User: How does this minibinder sit on its target, a glycosyltransferase 2-like domain-containing protein from Segatella?

Target: MQPKITIITVCYNGEKTIEKTLKSVINQSYSNVEYIVIDGKSTDQTLDIIRKYSDKIAKIVSEPDKGIFDAMNKGLQLATGTWVNFMNVGDRFYADTTLEQLFQDEIAPETGIVYGDTESQKGLLKMTPFYQRRKKNVPMGICHQSLFVRTEPAKRIGFDEKFKVTADYNMVFQLYKQGYGFHYVPVPVAVYDLRGFSARNNVLQFKEIATIRGVKKTPGYYVDYALVVVKSIIKNILY

Starting design: EDYLYDLDDAELIAAVMEKLSPRQRKRMRKGMEKFLAIAAAFSRDGNVSEEAMEDAEKRARKGMKKIKKLR

Here is the predicted structure of the unmutated complex.
């Protein structure tokens, strides 16, 4: 029995890349898909392009949002599938068989996340969940486009908007703390462009993750903070 | 995610040092040592405000801009 999978695309002024994202979802060989598109009231051709595929999209919502996690929450609340994934504008599934490969086998009831690997300019990125890392106070490499979250607990947790850059990390961490399992499938799931992220606020990300994990009051926090700042400064010299 | 997919610390440090003059290297090491010493003191105190750490970060970044201008 194939579980229903909700795929959500969030977009704003994405005319150059939205069609690639749409096609990667629509062309999946897996048939039991609910596709939802959340547009932040685009002013370019994004909506015109989306409408070309309206017969393949269960819901299209276009209205202003307060940022990406606000838009992702709108899509999450509309989701009716067992599993939910966010394939936002500019990203795409690796292959037309990606969903089939991920969900061909039965998934244990205690599983909250199904995930695989991410293709990038630097090759295949192997996702290492934070519970498998030796240092518990470092960020886990999560690409939300390559993971599927069980919808019911995801709706209960939500994307907490007090986190400006790590609300997705927070959702995954809360699922882990609540005892949900992680089901790894060793296949590429999504294609992700790393080159556009040099301007990411690495210090903000570090501070938010420290809050999520409850480590801001530990003796090592300030040393780790300083090291993240030093790394950020060094990167700025190179670029 | 950048922490898992980008340059390791040794490779990053080597690339930066190769591009710096001896004067720039000296200033960079001095600034980094000062900032890390402040962080170590904050770790020992345990009650230092995050504002104090943010102020130290701001000063470190300002010093780095000056290093780029050295010859």
């Amino acid at each position: 029995m194939q579980p229903k999978i909700t795929i959500i695309t969030v977009c704003y002024n994405g005319e150059k890349t939205i069609e690639k994202t749409l096609k990667s979802v629509i062309n999946q060989s897996y048939s039991n898909v609910e596709y939802i598109v959340i547009d932040g009231k685009s002013t370019d051709q994004t909506l015109d392009i989306i409408r070309k595929y309206s017969d393949k999209i269960a819901k299209i919502v276009s209205e202003p949002d307060k940022g990406i996690f606000d838009a992702m929450n709108k899509g999450l609340q509309l989701a009716t599938g067992t599993w939910v994934n966010f394939m936002n504008v500019g990203d795409r599934f690796y292959a037309d068989t990606t969903l089939e490969q991920l969900f061909q086998d039965e998934i244990a009831p205690e599983t909250g996340i199904v995930y695989g690997d991410t293709e990038s300019q630097k090759g295949l990125l192997k996702m290492t969940p934070f519970y498998q890392r030796r240092k518990k106070n470092v960020p886990m490499g999560i690409c939300h486009q390559s993971l599927f979250v069980r919808t019911e607990p995801a709706k209960r947790i939500g994307f907490d908007e007090k986190f400006k850059v790590t609300a997705d990390y927070n959702m995954v961490f809360q699922l882990y703390k609540q005892g949900y399992g992680f089901h790894y499938v060793p296949v590429p799931v999504a294609v992700y462009d790393l080159r556009g992220f040099s301007a990411r606020n690495n210090v903000l990300q570090f501070k938010e993750i420290a809050t999520i994990r409850g480590v801001k009051k530990t003796p090592g926090y300030y040393v780790d903070y300083a090291l993240v700042v030093v790394k950020s400064i060094i990167k700025n010299i190179l670029y | 995610e950048d922490y898992l997919y980008d340059l390791d610390d040794a490779e990053l440090i080597a690339a930066v040092m190769e591009k710096l003059s001896p004067r720039q290297r000296k200033r960079m090491r001095k600034g980094m040592e000062k900032f890390l010493a402040i962080a170590a003191a904050f770790s020992r105190d345990g009650n230092v405000s995050e504002e104090a750490m943010e102020d130290a970060e701001k000063r470190a970044r300002k010093g780095m801009k000056k290093i780029k201008k050295l010859r």

Model: The structures are models, and every binding verdict is a prediction drawn from them. Three binder helices gather around the target's largely hydrophobic stretch from Tyr222 to Leu238, while the N-terminal loop reaches Leu125, Pro139 and Gly141. Residues numbered up to 71 here are the binder's, and higher ones the target's. The best design so far serves as the baseline.

User: Does R61H leave the target bound more firmly than the baseline does?

Model: No, less firmly, by prediction. Arg61 in helix 3 hydrogen-bonds to Ser232 and packs against Ile233. Histidine may be too short for that, though the variant has no reliable pose to check.

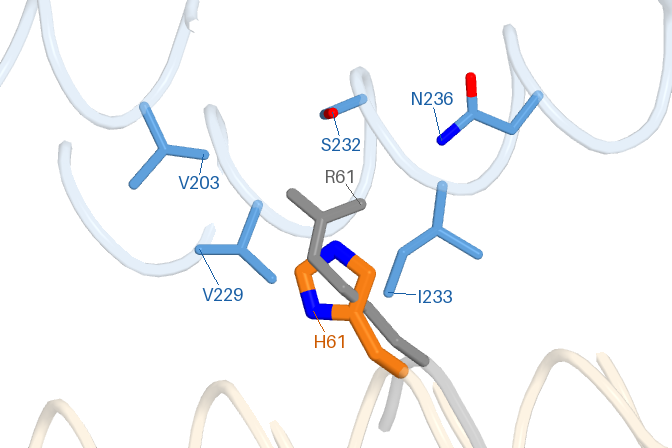
R61H (old side chain gray, new orange) near the target's Ser232 and Ile233 (blue). Only one of the repeated predictions is pictured each time, with dashes for its possible hydrogen bonds; the text counts only contacts that most of the models share.

User: Does Y5D+S49T+M53I improve binding?

Model: No, predicted binding worsens. Tyr5 rests on Leu125, Met53 lies against Tyr222, Tyr225 and Ala226, and Ser49 has no steady partner. Lost packing is plausible, but the new pose is uncertain.

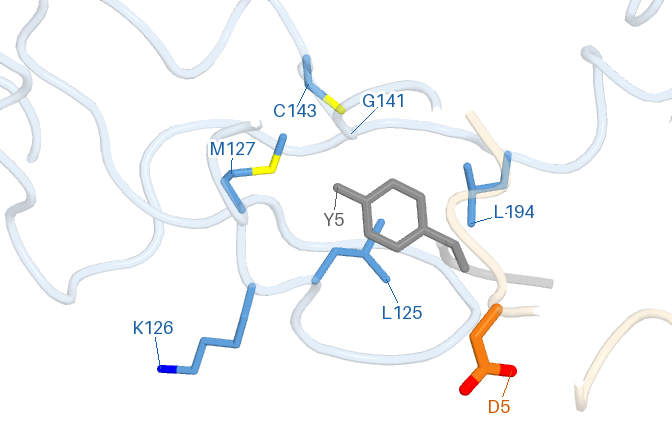
Y5D overlaid on the earlier pose, near Leu125 and Gly141.

User: Is binding worse or better with Y3H+F35L+S43L?

Model: Worse, the model suggests. Tyr3 touches Pro139, Phe35 covers Ala226 and Val229, and Ser43 hydrogen-bonds to Pro219's backbone, which leucine's side chain cannot do. No dependable pose emerges to apportion blame.

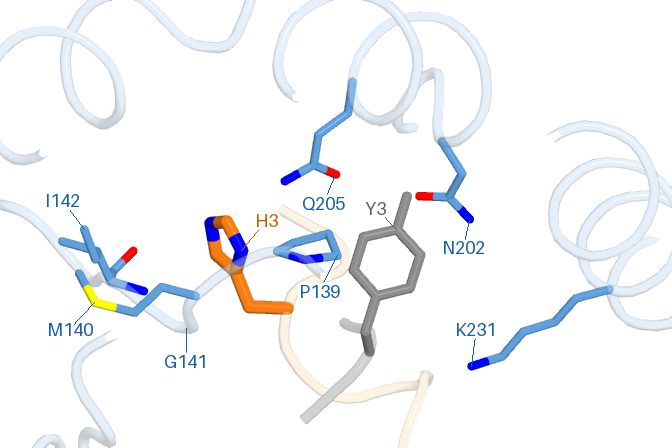
Y3H overlaid on the earlier pose, near Pro139.

User: I'm curious whether Y3D+A15V+G31H holds the target more firmly.

Model: Yes, it is predicted to, and becomes the baseline. Asp3 trades tyrosine's Pro139 contact for a salt bridge with Lys122. Val15 loses alanine's Leu238 contact, and position 31 still lacks a steady partner. The charge pairing may help, but no substitution is isolated.

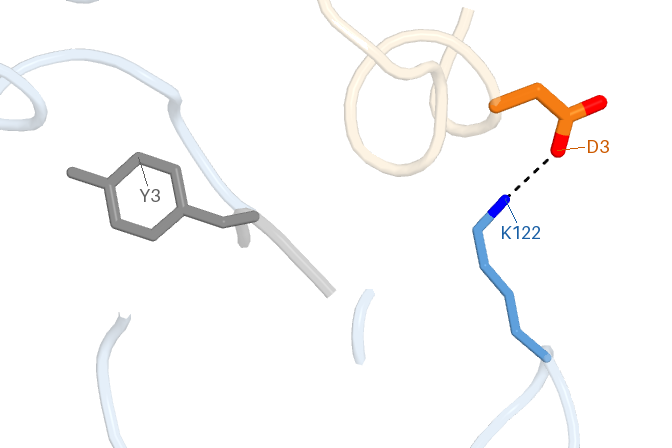
Y3D beside Lys122, with the old binder overlaid on the new pose.

User: Does V16A+F35D+K68Q improve binding?

Model: No, it is modelled as far worse, with no trustworthy pose. Val16 meets Ile234 and Leu238, while Lys68 engages Asn236's backbone and Ile237. Replacing Phe35 with a charge against nonpolar Ala226, Val229 and Val230 could be especially costly.

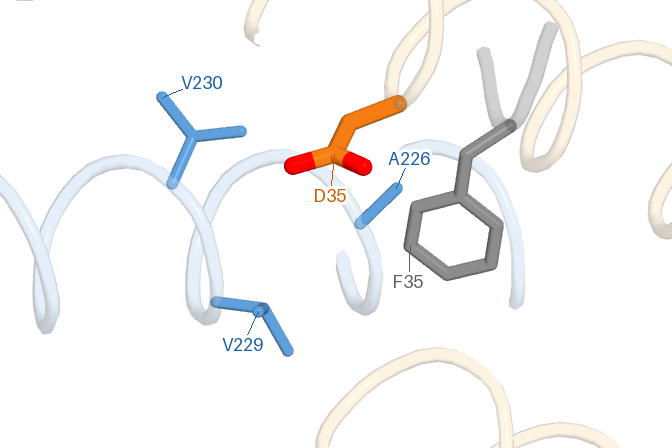
F35D beside Ala226, Val229 and Val230.

User: Does binding get worse or better with A60F?

Model: Better, by prediction, so it is kept. Ala60 in helix 3 only grazes Ile233, whereas phenylalanine covers Val229, Val230 and Ile233. Filling that hydrophobic space apparently outweighs losing Arg61's hydrogen bond to Ser232.

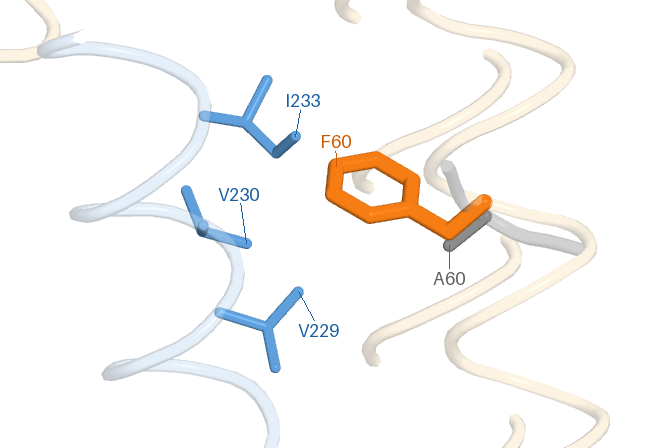
A60F beside Val229, Val230 and Ile233.

User: Is the target held more firmly with L4Y+E50Y?

Model: No, less firmly in the model. Tyr4 adds Tyr239 to leucine's Leu238 contact. Tyr50 packs against Lys216, Tyr221 and Tyr222 and bonds to Lys216's backbone, but forfeits glutamate's Lys216 salt bridge and Tyr221 hydrogen bond. Those losses, plus Ala39 and Val48 no longer packing on Tyr222, may outweigh the gains.

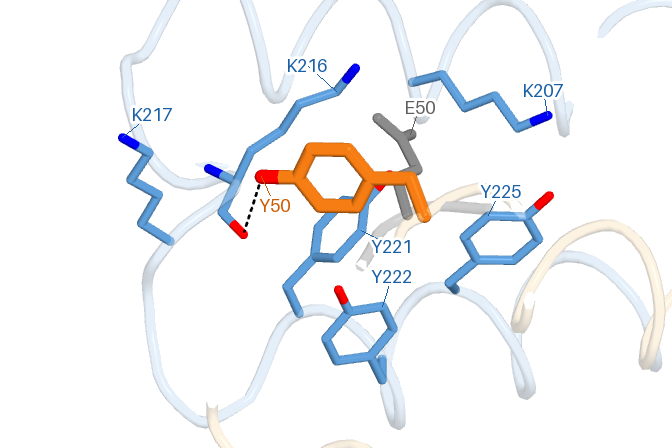
E50Y near Lys216, Tyr221 and Tyr222.

User: Does S43Q improve binding?

Model: No, computed binding worsens. Ser43 in helix 2 bonds to Pro219's backbone. The longer glutamine bonds to Gly220's instead and touches Val223, while Glu50 loses its Tyr221 hydrogen bond, perhaps reflecting a disturbed local fit.

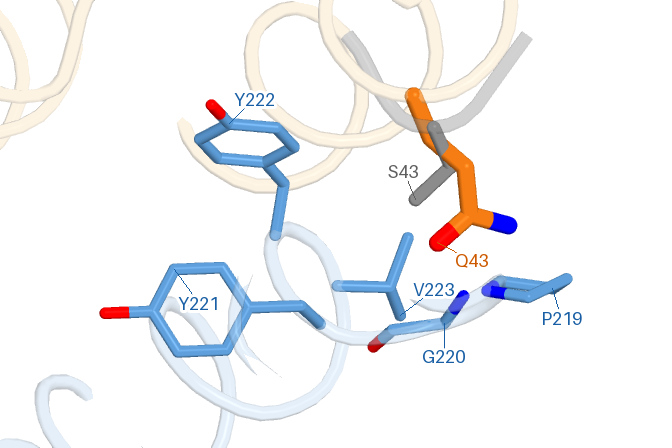
S43Q near Pro219, Gly220 and Val223.

User: Is E1G+Y5K+S43Q worse or better?

Model: Worse, by prediction. Gly1 gives up glutamate's Tyr239 contact, and position 5 only brushes Lys122 either way. Gln43 touches Val223 without a backbone bond, and Glu50 again loses its Tyr221 bond, so glutamine may contribute.

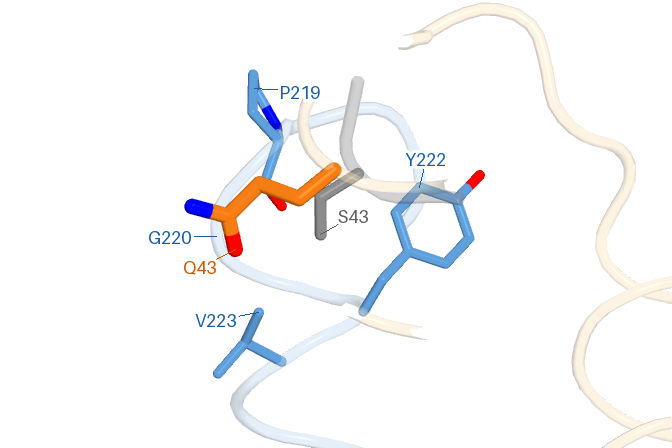
S43Q near Pro219 and Val223.

User: What about A39L: is the target bound more firmly?

Model: No, far less firmly in the model. Ala39 in helix 2 sits against Tyr222. Leucine also reaches Ala226, but the Met53–Ala226, Met32–Val230 and Glu50–Tyr221 contacts disappear. The extra bulk probably crowds an already snug spot.

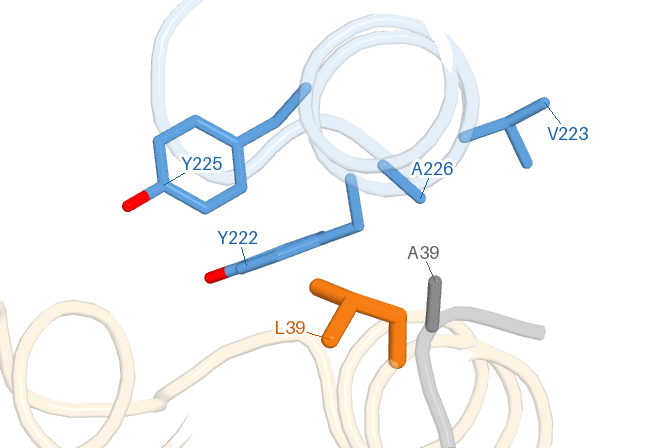
A39L beside Tyr222 and Ala226.

User: Does F60R improve binding?

Model: No, it is predicted to be much worse, and its pose is unresolved. Arginine presumably suits the nonpolar patch of Val229, Val230 and Ile233 poorly compared with phenylalanine's ring.

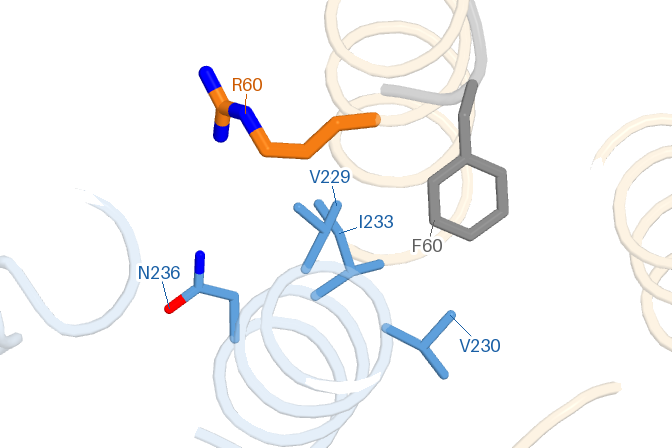
F60R overlaid on the earlier pose, near Val229, Val230 and Ile233.

User: Is binding worse or better with M28R+F42A?

Model: Far worse, the prediction says. The pose shifts, and Arg28 meets Ile237 where methionine meets Ile234. Ala42 still touches Tyr222 but lacks phenylalanine's broad ring, and Val48 stops packing there. Either substitution could be responsible.

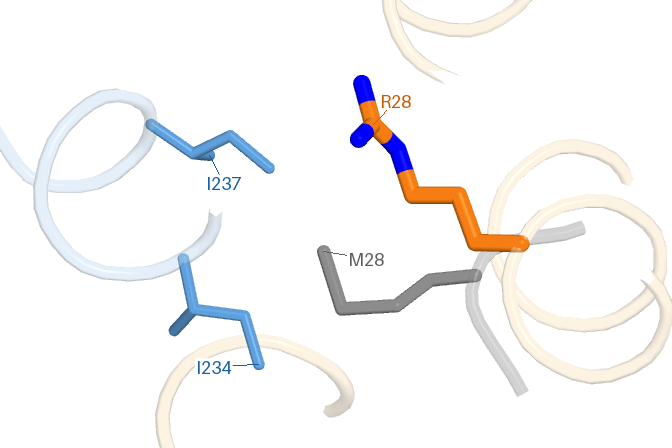
M28R near Ile234 and Ile237.

User: Does S43Q+V48S grip the target more firmly?

Model: No, about as firmly, by prediction, so the baseline stays. Gln43 again swaps Pro219's backbone for Gly220's. Loop residue Ser48 hydrogen-bonds to Tyr222, replacing valine's packing and backbone bond. Since S43Q alone fares worse, serine seems to compensate.

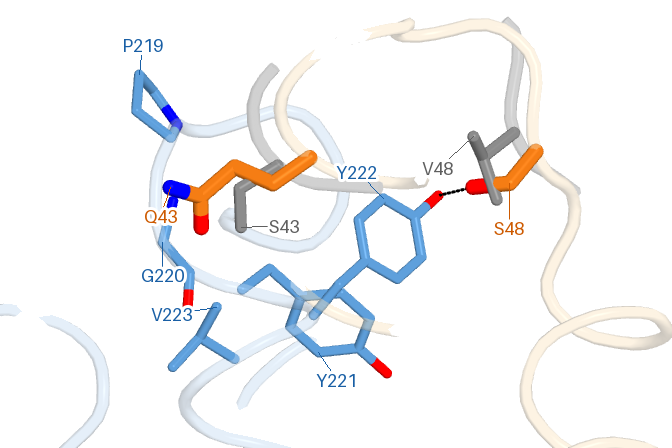
S43Q and V48S near Pro219, Gly220 and Tyr222.

User: Does M53R+E54Q+L70N improve binding?

Model: No, modelled binding is far worse, with no credible pose. Arg53 brings charge where methionine nestles against Tyr222, Tyr225 and Ala226, and Gln54 cannot keep glutamate's salt bridge to Lys207. Both are plausible costs, while Leu70 has no steady contact to lose.

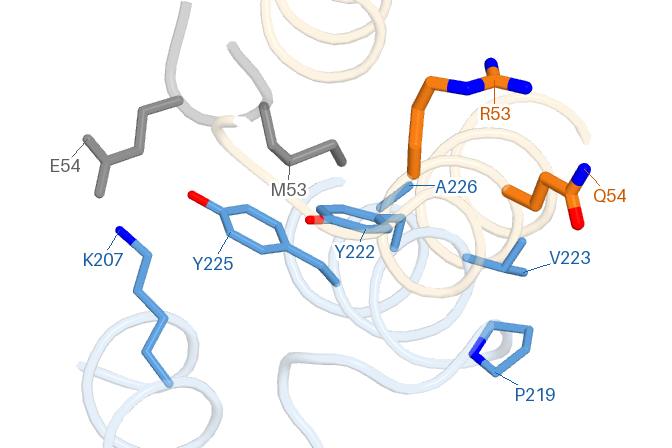
M53R and E54Q overlaid on the earlier pose, near Lys207, Tyr222, Tyr225 and Ala226.

User: Does binding get worse or better with D6L+K68W?

Model: Better, by prediction, and both carry forward. Leu6 loses aspartate's salt bridge to Lys122 but still packs there and adds a backbone hydrogen bond. Trp68 lies against Ile237, which lysine by now barely reaches. The pose shifts, bringing Tyr5 onto Arg195, Leu12 onto Leu238 and Asp9 into a salt bridge with Lys235, so the benefit may be distributed.

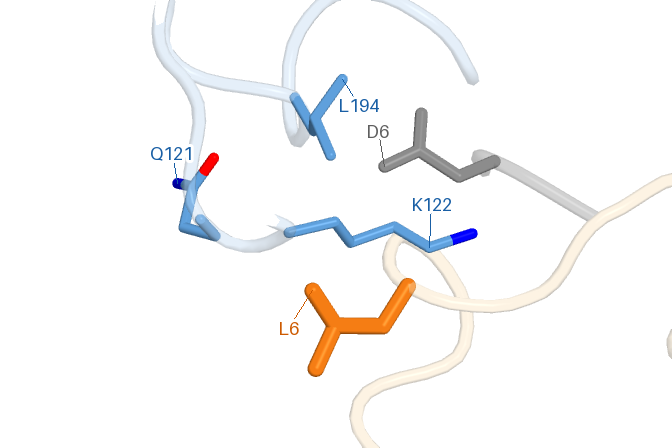
D6L near Gln121, Lys122 and Leu194, with the old binder overlaid on the new pose.

User: Would Y5E+L12E+S43Y hold the target more firmly?

Model: No, much less firmly, as modelled. Glu5 loses tyrosine's contacts with Gln121, Leu194 and Arg195, and Glu12 keeps Lys235 but loses Leu238. Tyr43 exchanges serine's bond, now to Tyr222's backbone, for packing on Pro219 and Val223. The pose shifts and Leu6 leaves Lys122, suggesting a loosened N-terminal loop.

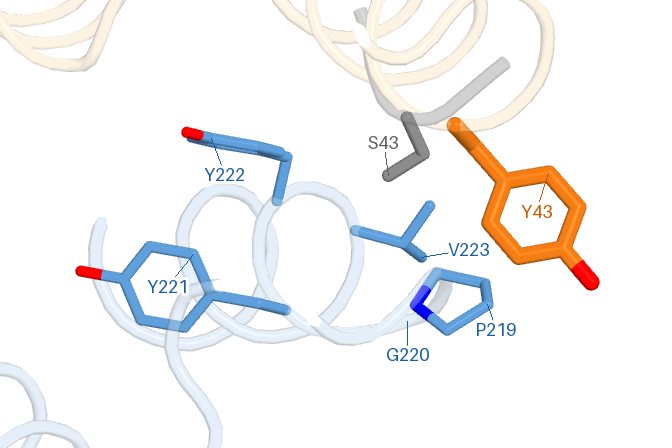
S43Y near Pro219, Tyr222 and Val223.

User: Does L6E+I13V+F60T improve binding?

Model: No, predicted binding is far worse. Glu6 hardly reaches Lys122 despite its opposite charge, Val13 retreats from Ile234, and Thr60 leaves Val229 and Val230 and only skims Ile233. Losing Phe60 probably contributes, given the other results at that position.

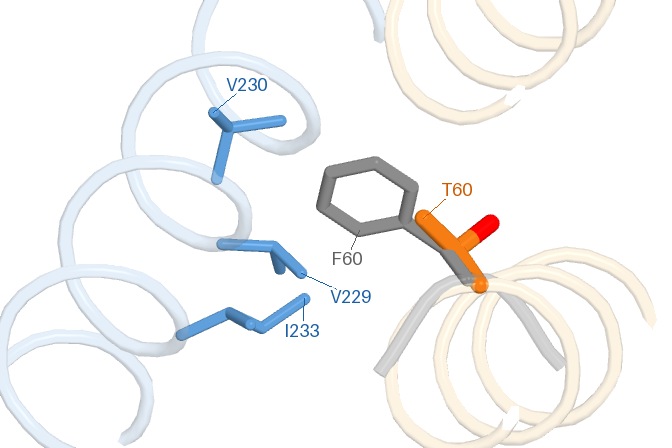
F60T beside Val229, Val230 and Ile233.

User: Is binding worse or better with Y5K?

Model: Worse, the model suggests. Lys5 keeps Arg195 and gains Tyr239 but loses Gln121 and Leu194, while Leu6 stops packing on Lys122. Tyrosine's ring probably fits better, without placing a positive charge beside Arg195.

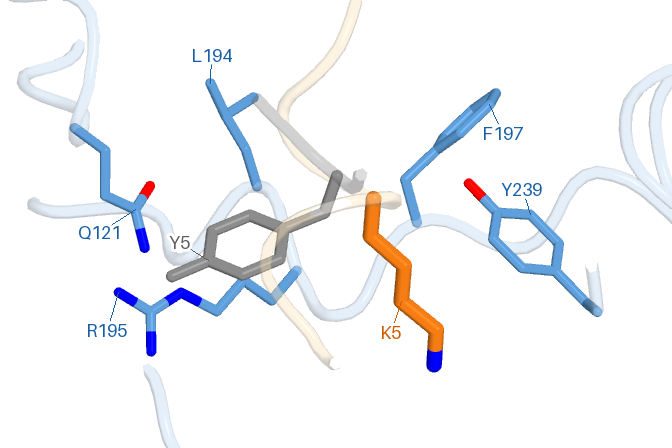
Y5K near Gln121, Leu194, Arg195 and Tyr239.

User: Which design comes out best?

Model: The one combining Y3D+A15V+G31H, A60F and D6L+K68W. It is predicted to bind far better than the start, with a confidently modelled interface.

Final design: EDDLYLLDDAELIAVVMEKLSPRQRKRMRKHMEKFLAIAAAFSRDGNVSEEAMEDAEKRFRKGMKKIWKLR

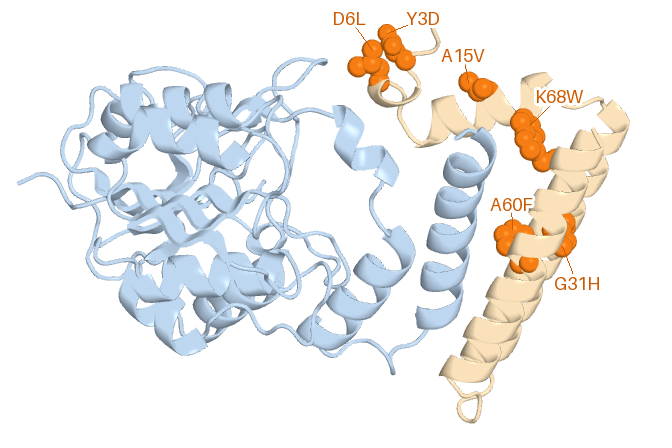
The final complex, with the target pale blue, the binder pale orange and changed side chains as orange spheres.

User: What does this target want from a binder?

Model: The predictions favor hydrophobic cover along its Tyr222 to Leu238 stretch. The clearest case is aromatic Phe60 against Val229, Val230 and Ile233. Phe35, Phe42 and Met53 cover one end, and Leu12, Ile13, Val16 and Trp68 the other, though evidence for these comes from combined substitutions. Beside Tyr222, small residues are favored: alanine at 39 and serine at 43.

Around that core, the preferred design keeps acidic Glu50, Glu54 and Asp9 paired with the target's Lys216, Lys207 and Lys235, and long, polar Arg61 reaching Ser232. In the N-terminal loop, aromatic Tyr5 lies against Leu194 and Arg195, with Leu6 on Lys122. The predictions argue against putting charges on the nonpolar patches, shrinking the side chains that cover them, or adding bulk at position 39.